Side-chain replacements in a minibinder against CheD

The target is the probable chemoreceptor glutamine deamidase CheD from Pirellulales.

Target sequence: MTATLTTRRPETTVGMGQIAVLTGDERASAVLGSCVGVAIYDETKKLGALAHVVLPTSAGRPGTPGKFVDTAITWMLNELRSRGADPRKLRCKLTGGATMFAANGPFQIGQQNIDATRQALAAANVRIVAEHLGGAKGRRITFECDAFTIVVESAGETSVTL

Starting binder sequence: SMFEEAIRLSLRAIAKFPPRQRRVLLRLFRKSLRRVANSTLDDEEKAVILLNIPVEDQWDVREAAREAEAERRSQ

Modelled complex:
Amino acid sequence: MTATLTTRRPETTVGMGQIAVLTGDERASAVLGSCVGVAIYDETKKLGALAHVVLPTSAGRPGTPGKFVDTAITWMLNELRSRGADPRKLRCKLTGGATMFAANGPFQIGQQNIDATRQALAAANVRIVAEHLGGAKGRRITFECDAFTIVVESAGETSVTL
Amino acid sequence: SMFEEAIRLSLRAIAKFPPRQRRVLLRLFRKSLRRVANSTLDDEEKAVILLNIPVEDQWDVREAAREAEAERRSQ
């Protein structure tokens, strides 16, 4: 499994630290715990990307762009622009960022990822139009590039469409 | 290392659960630990996985808990 998926199959599984770029009717899925699923897209170009981001900041550490919030968002914006996206039309939907072990421990990776992601998107002037974040349960998400919807599934809960 | 710290924090967190849930979580933790320890993932990725029992294992928690409860009641 490569760090960046460029497959054209109907549904691409996006693993930790990976980013999928999608066009047309392509779909991408991910399973999220404390990781954040970042979907950025341009509806007018039928173009989007889904990142499975693991940690809030690179802090100079090596890794694939999708591993860290700061490198993932930078990479996604550059890639979408190179494919013709209008930066003023980019929209984002966010999912994930759970705290899998309860609650008051010192180790809040989910919330740290959420906070870092909001900060990076605000700095890039990318509007967040829908969210399903936090909580204590993992999520399976499916992002559809045609409709730009994200279906969110959690154990024991009715699915939500963003 | 972050991996070693994640082990310690995970065990501490699991210890705070009620006994029935604790047994299930320890089983899932040991399964995840074996999988992660044998991987080529870096220190931080291993830590993240341990602190977030993979979703497949998480969804097995309810089924394993029901099985453990049914077994206890039958004894």

All structures and binding effects described here are computed predictions, and none has been measured.

1. Problem: What does N52F, in the binder's third helix, do to the complex? Solution: It is predicted to destabilize it. A small polar amide becomes a large aromatic ring, but neither the starting design nor the mutant can be placed reliably on the target, so no contact accounts for the result. The starting design remains the running best.

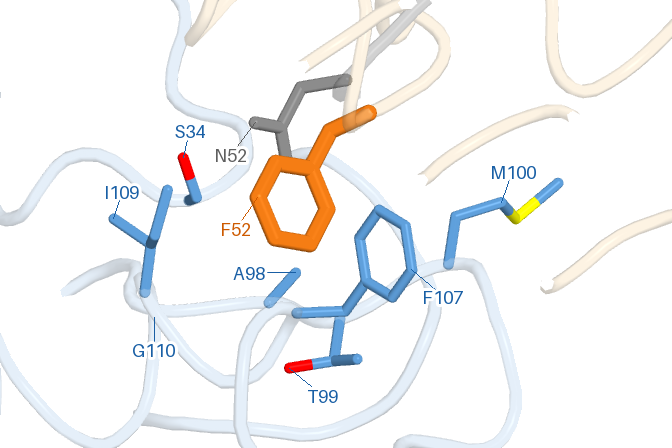
N52F near target Ser34, Met100 and Phe107, with the old side chain in gray, the new one in orange and target residues in blue. Throughout, dashed lines are the polar contacts of just the one model drawn; a bond that most other predictions lack is treated as absent in the text.

2. Problem: How does the binder fare with L9R/N52K/I53T? Solution: The prediction is a destabilized complex. The replacements add positive charge to helices 1 and 3 and remove two hydrophobic side chains. With the binding geometry still uncertain, none can be singled out, and all are dropped.

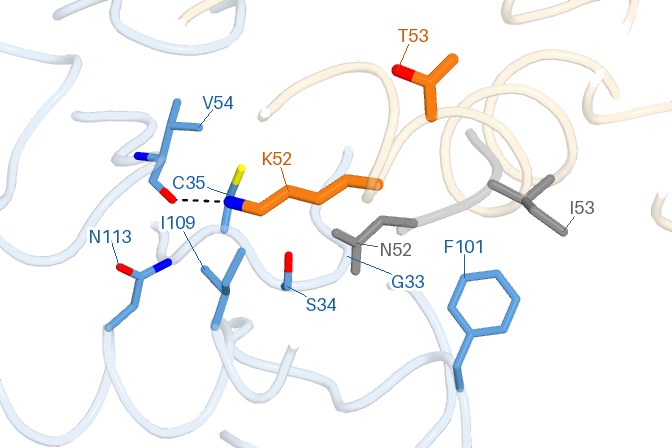
N52K and I53T, with target Gly33, Ser34, Cys35 and Phe101.

3. Problem: What follows from putting three aromatic residues into helix 3 with L51W/Q58W/R62Y? Solution: Together they are predicted to destabilize the complex. Large rings can bury much surface when they find a matching pocket, but this mutant settles into no dependable position on the target. The starting design stays.

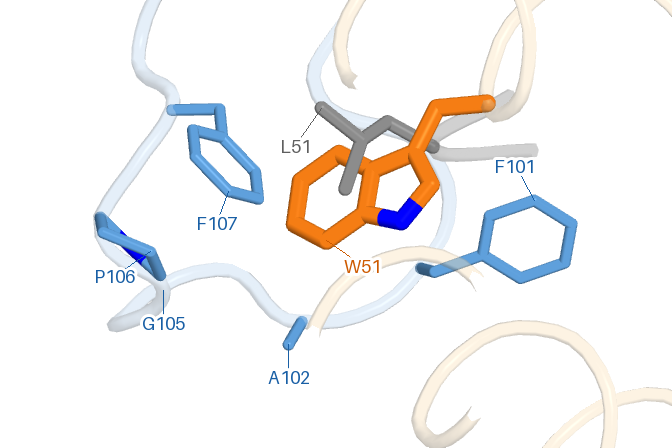
L51W beside target Phe101, Pro106 and Phe107.

4. Problem: How does L9M/E44R/E45Q compare with the running best? Solution: This mutant is predicted to destabilize the complex. Helix 3 loses two negative charges and gains a positive one, while helix 1 gets a more flexible hydrophobic residue. The docking is too uncertain to link these changes to particular contacts, and they are set aside.

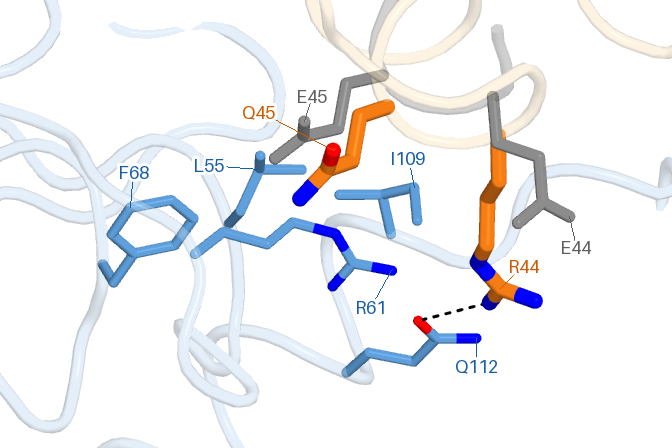
E44R and E45Q near target Leu55, Arg61 and Ile109, with the old binder superimposed on the new pose.

5. Problem: What is the effect of M2L/L50F/W59V? Solution: Destabilization of the complex is predicted. All three binder positions stay hydrophobic, with the largest change in size coming from tryptophan to valine. No trustworthy model of the interface shows which matters, and the starting design is retained.

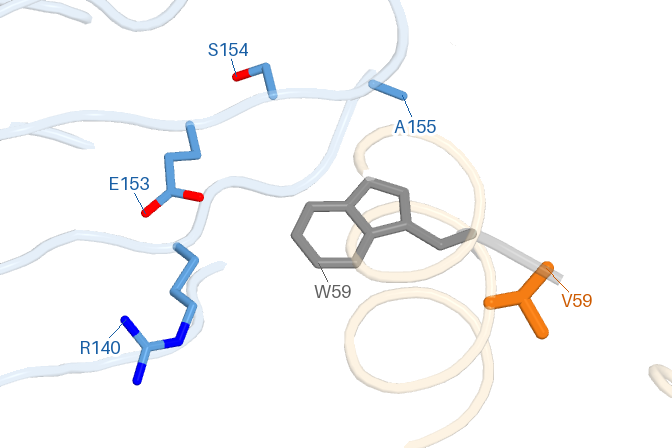
W59V with target Arg140, Glu153, Ser154 and Ala155.

6. Problem: What happens with P19A/V36I/Q58R? Solution: The predicted stability of the complex is about the same. Two nonpolar replacements in helix 2 and a new positive charge in helix 3 leave the binding mode unresolved. They are not carried forward.

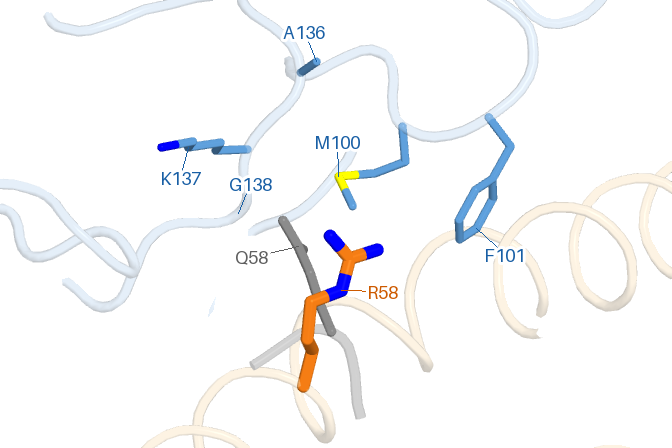
Q58R near target Met100, Phe101 and Lys137.

7. Problem: How does the complex respond to R20N/E56K/Q58M? Solution: The mutant is predicted to stabilize it greatly and becomes the running best. The binder now takes up a well-defined position, with its Lys56 against target Val31 and its Met58 against target Phe101. Binder Asn20 has no consistent partner. Methionine's flexible, nonpolar side chain suits an aromatic face, and lysine's hydrocarbon stem can cover a valine. These contacts plausibly help seat helix 3, though the credit belongs to the three replacements jointly.

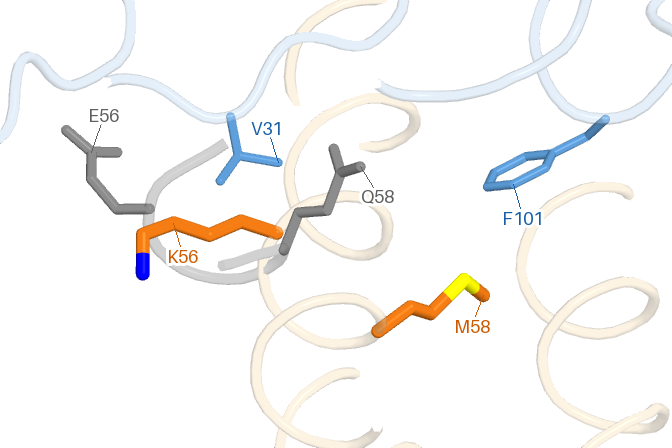
Q58M and E56K with target Val31 and Phe101, the old binder being overlaid on the new pose.

8. Problem: What does E5F/A47S/V55T do? Solution: It is predicted to destabilize the complex strongly. Before and after, binder positions 5 and 47 rest on target Phe107, and position 55 rests on target Gly33 and Met100, so the contacts alone do not explain the loss. One possibility is that the new serine and threonine bring hydroxyl groups onto nonpolar surfaces, giving up water without gaining a hydrogen bond. The new phenylalanine may also contribute. The running best is unchanged.

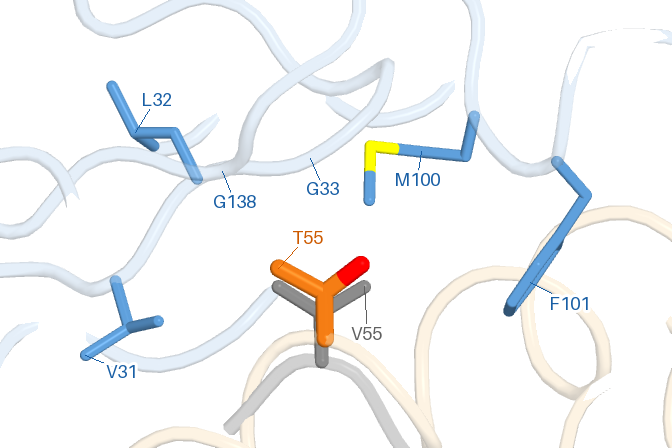
V55T among target Val31, Gly33, Met100 and Phe101.

9. Problem: What comes of M2I/V48A/N52D? Solution: A large destabilization is predicted, and the mutant is discarded. Binder position 2 keeps its contact with target Phe107. Binder Val48 reaches target Leu55 and Ile109, whereas alanine reaches only Leu55. Binder Asn52 lies against target Met16 and Cys35 and hydrogen-bonds to Ser34 and the backbone of Gly33 and Ser34. Aspartate still bonds to this loop, but leaves Met16 and shifts its backbone bonds to Ser34 and Cys35. Thinner packing and a partly buried charge could each be costly.

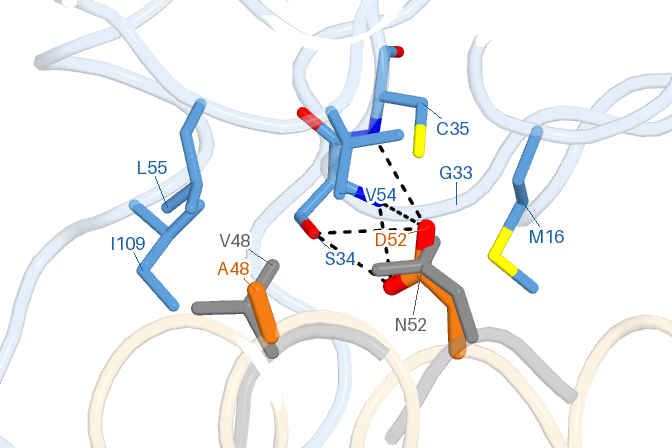
N52D and V48A with target Met16, Gly33, Ser34, Cys35, Leu55 and Ile109.

10. Problem: How does the single replacement E45I affect the complex? Solution: It is predicted to destabilize it sharply. Binder Glu45 lies against target Leu55, Arg61 and Lys67, forming a salt bridge with the lysine. Isoleucine touches target Val54 and Lys67 but cannot pair with a charge. The binder also shifts: its Asp42 moves from target Arg61 to Lys67, its Leu9 moves from target Phe101 to Pro106, and its Ala47 leaves target Phe107. Glutamate therefore seems to help align the binder on this basic patch, and it stays.

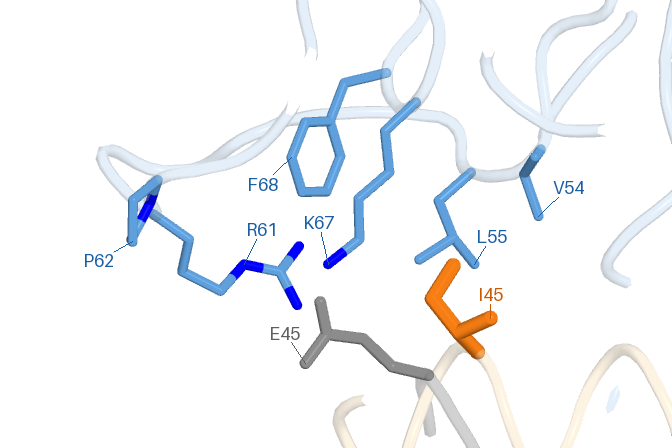
E45I beside target Val54, Leu55, Arg61 and Lys67.

11. Problem: What results from L9I/D42L/E44R? Solution: Predicted stability is essentially unchanged, and the running best stands. Binder Ile9 keeps target Phe101 and Phe107 but loses Ala103. Binder positions 42 and 44 both give up salt bridges to target Arg61, with Leu42 only grazing it and Arg44 finding no lasting contact. Meanwhile, binder Glu45 switches its salt bridge from target Lys67 to Arg61, and binder Val55 gains target Phe101. These adjustments may offset the losses, suggesting that the two acids are replaceable while Glu45 remains.

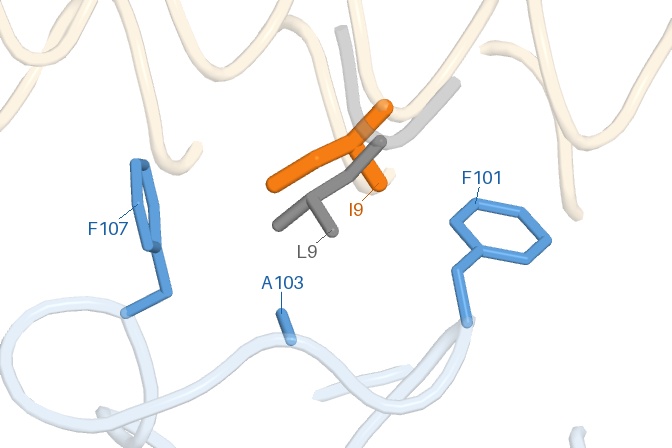
L9I with target Phe101, Ala103 and Phe107.

12. Problem: What does I53T do on its own? Solution: It is predicted to stabilize the complex and joins the running best. Both isoleucine and threonine only brush target Met16. The contact changes lie elsewhere, as binder Pro54 and Val55 come onto target Phe101 and binder Leu9 leaves it. The smaller side chain may let helix 3 settle closer to that ring. The same replacement appears in mutant 2, which shows that a group's outcome need not apply to each member in another setting.

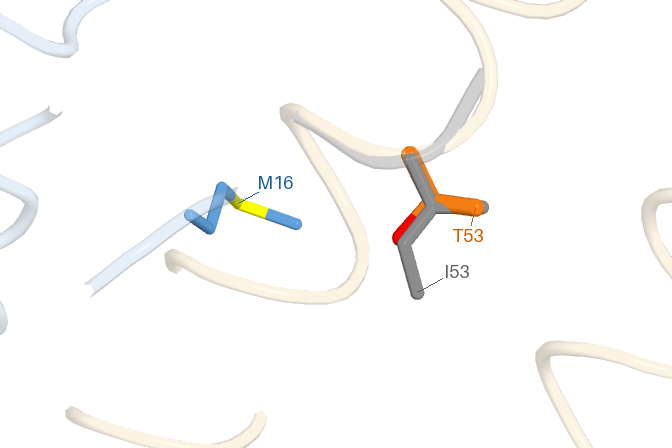
I53T next to target Met16.

13. Problem: How does M2V/E44F/L51K fare? Solution: The complex is predicted to be severely destabilized. In the running best, binder Met2 touches target Phe107, binder Glu44 meets target Leu55 and Arg61, and binder Leu51 lies against target Phe101 and Phe107. The mutant no longer docks reliably, so its contacts are unknown. A charged lysine is probably a poor substitute for leucine on those two rings, although its effect is not isolated. None of the replacements is kept.

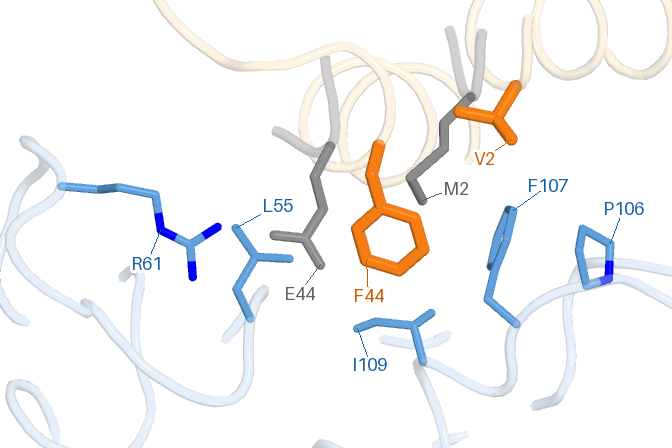
E44F and M2V with target Leu55, Arg61, Phe107 and Ile109.

14. Problem: What is the outcome of L9R/L51P/V55F? Solution: These replacements are predicted to destabilize the complex greatly and are rejected. Beforehand, binder Leu9 contacts target Ala103, binder Leu51 contacts target Phe101 and Phe107, and binder Val55 fits against target Gly33, Met100 and Phe101. Afterward, no clear binding arrangement remains. Proline could distort helix 3, phenylalanine could overfill the valine's space, and arginine brings charge to a nonpolar spot. Any of these might be responsible.

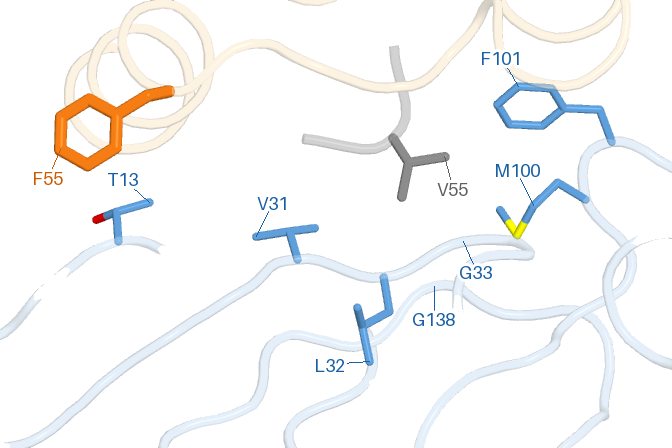
V55F near target Val31, Gly33, Met100 and Phe101, with the mutant superimposed on the earlier design's pose.

15. Problem: How does R62G, in helix 3, change the complex? Solution: It is predicted to destabilize it. Neither arginine nor glycine holds a persistent target contact, yet binder Leu9 loses target Ala103 and binder Val55 loses target Phe101. The effect appears indirect, perhaps because glycine's flexibility loosens the helix that carries most of the interface. Binder Arg62 is retained.

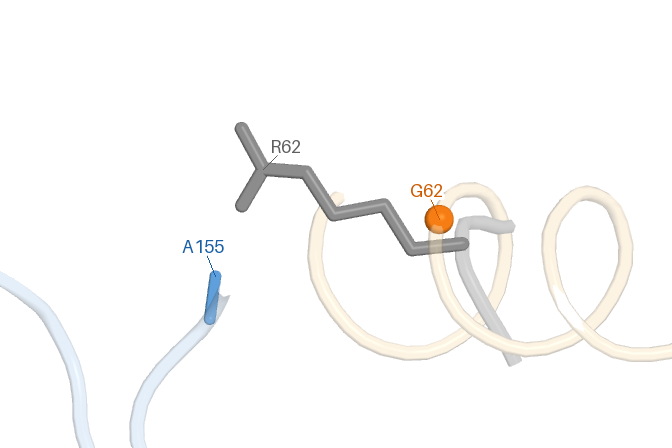
R62G with target Ala155.

16. Problem: What does A47G/P54L/R66K bring? Solution: The combination is predicted to stabilize the complex and becomes the running best. Binder Leu54 keeps proline's contact with target Phe101, binder Gly47 only skims target Phe107 where alanine rested on it, and binder position 66 still has no regular partner. Elsewhere, binder Met2 and Glu44 gain target Ile109, and binder Ile49 gains target Met16. Removing a proline may make helix 3 more regular, and the small glycine may permit a closer approach, but their contributions cannot be separated.

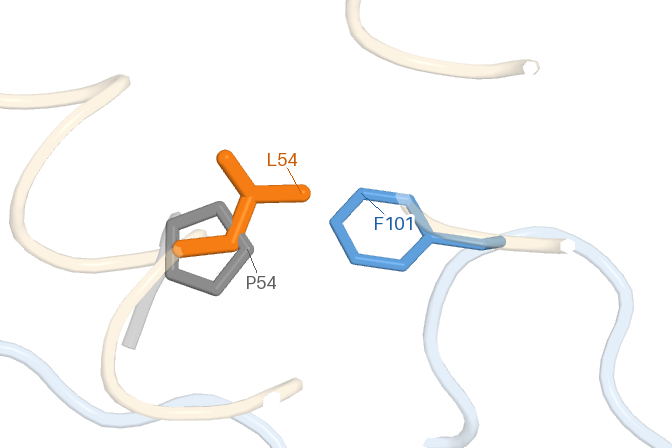
P54L beside target Phe101.

17. Problem: How does D42L/E44D/N52R compare with the running best? Solution: It is predicted to destabilize the complex heavily, and its placement on the target becomes uncertain. In the running best, binder Asp42 and Glu44 pair with target Arg61, and binder Asn52 hydrogen-bonds to target Gly33 and Ser34. Since mutant 11 tolerates D42L with a different replacement at 44, suspicion falls on N52R, though without proof. Arginine is probably too long for the site that asparagine occupies. The mutant is dropped.

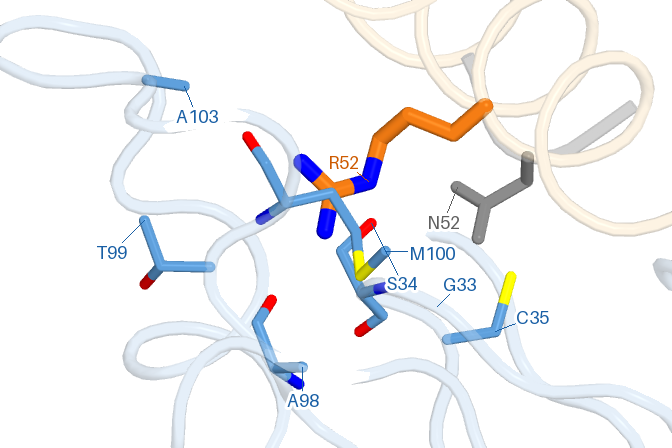
N52R near target Gly33, Ser34, Cys35 and Met100, with the mutant overlaid on the earlier design's pose.

18. Problem: What effect does M2T/A6S/E45Y have? Solution: The mutant is predicted to destabilize the complex and is not adopted. Binder Thr2 keeps target Phe107 but loses Ile109, while binder Ser6 meets Phe107 more fully than alanine does. Binder Tyr45 retains target Leu55 but gives up Arg61 and the Lys67 salt bridge. Binder Glu44 also parts from target Leu55 and Arg61, and binder Leu9 from target Ala103. Weaker charge pairing is a likely contributor, in line with E45I.

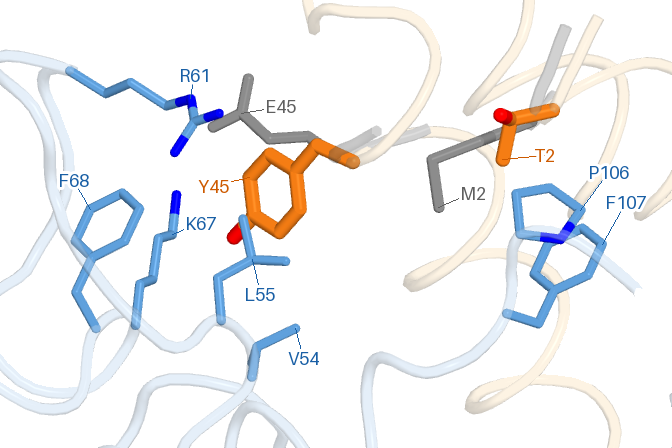
E45Y and M2T with target Leu55, Arg61, Lys67 and Phe107.

The best design overall is mutant 16, which carries R20N/A47G/I53T/P54L/E56K/Q58M/R66K relative to the start. These replacements are predicted to stabilize the complex greatly, and the interface is modelled with confidence.

Final binder sequence: SMFEEAIRLSLRAIAKFPPNQRRVLLRLFRKSLRRVANSTLDDEEKGVILLNTLVKDMWDVREAAKEAEAERRSQ

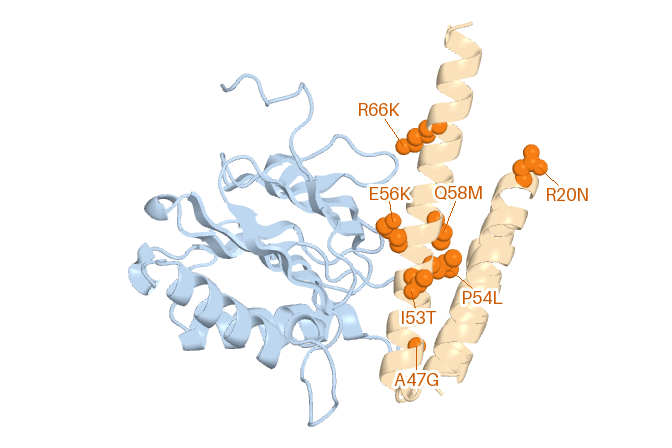
The whole final complex, with the target in pale blue, the binder in pale orange and side chains that differ from the start as orange spheres.

For this target, the predictions favor a binder whose third helix presents fitted nonpolar side chains. Binder Leu51, Leu54, Val55 and Met58 gather around target Phe101. Binder Val48 covers target Leu55 and Ile109, binder Ile49 meets target Met16, and binder Lys56 and Trp59 rest on target Val31, with the tryptophan extending to target Arg140, Glu153 and Ser154. Helix 1 lends support, with Met2, Glu5, Leu9 and Ala13 along the target stretch from Phe101 to Ile109.

The predictions also favor two polar features. One is asparagine at binder position 52, hydrogen-bonded to target Gly33 and Ser34, since every mutant that replaces it fares worse. The other is glutamate at position 45, facing target Arg61 and Lys67, while the acids at 42 and 44 appear more dispensable. At the edge of the interface, threonine is preferred to isoleucine at binder position 53.

The clearest things to avoid in the binder are a hydrophobic residue at 45, a bulky ring at 52 and glycine at 62, each predicted to be destabilizing alone. With less certainty, because they occur only in combinations, the predictions also disfavor charge at 52, lysine or proline at 51, a smaller side chain at 48, and a polar or oversized one at 55.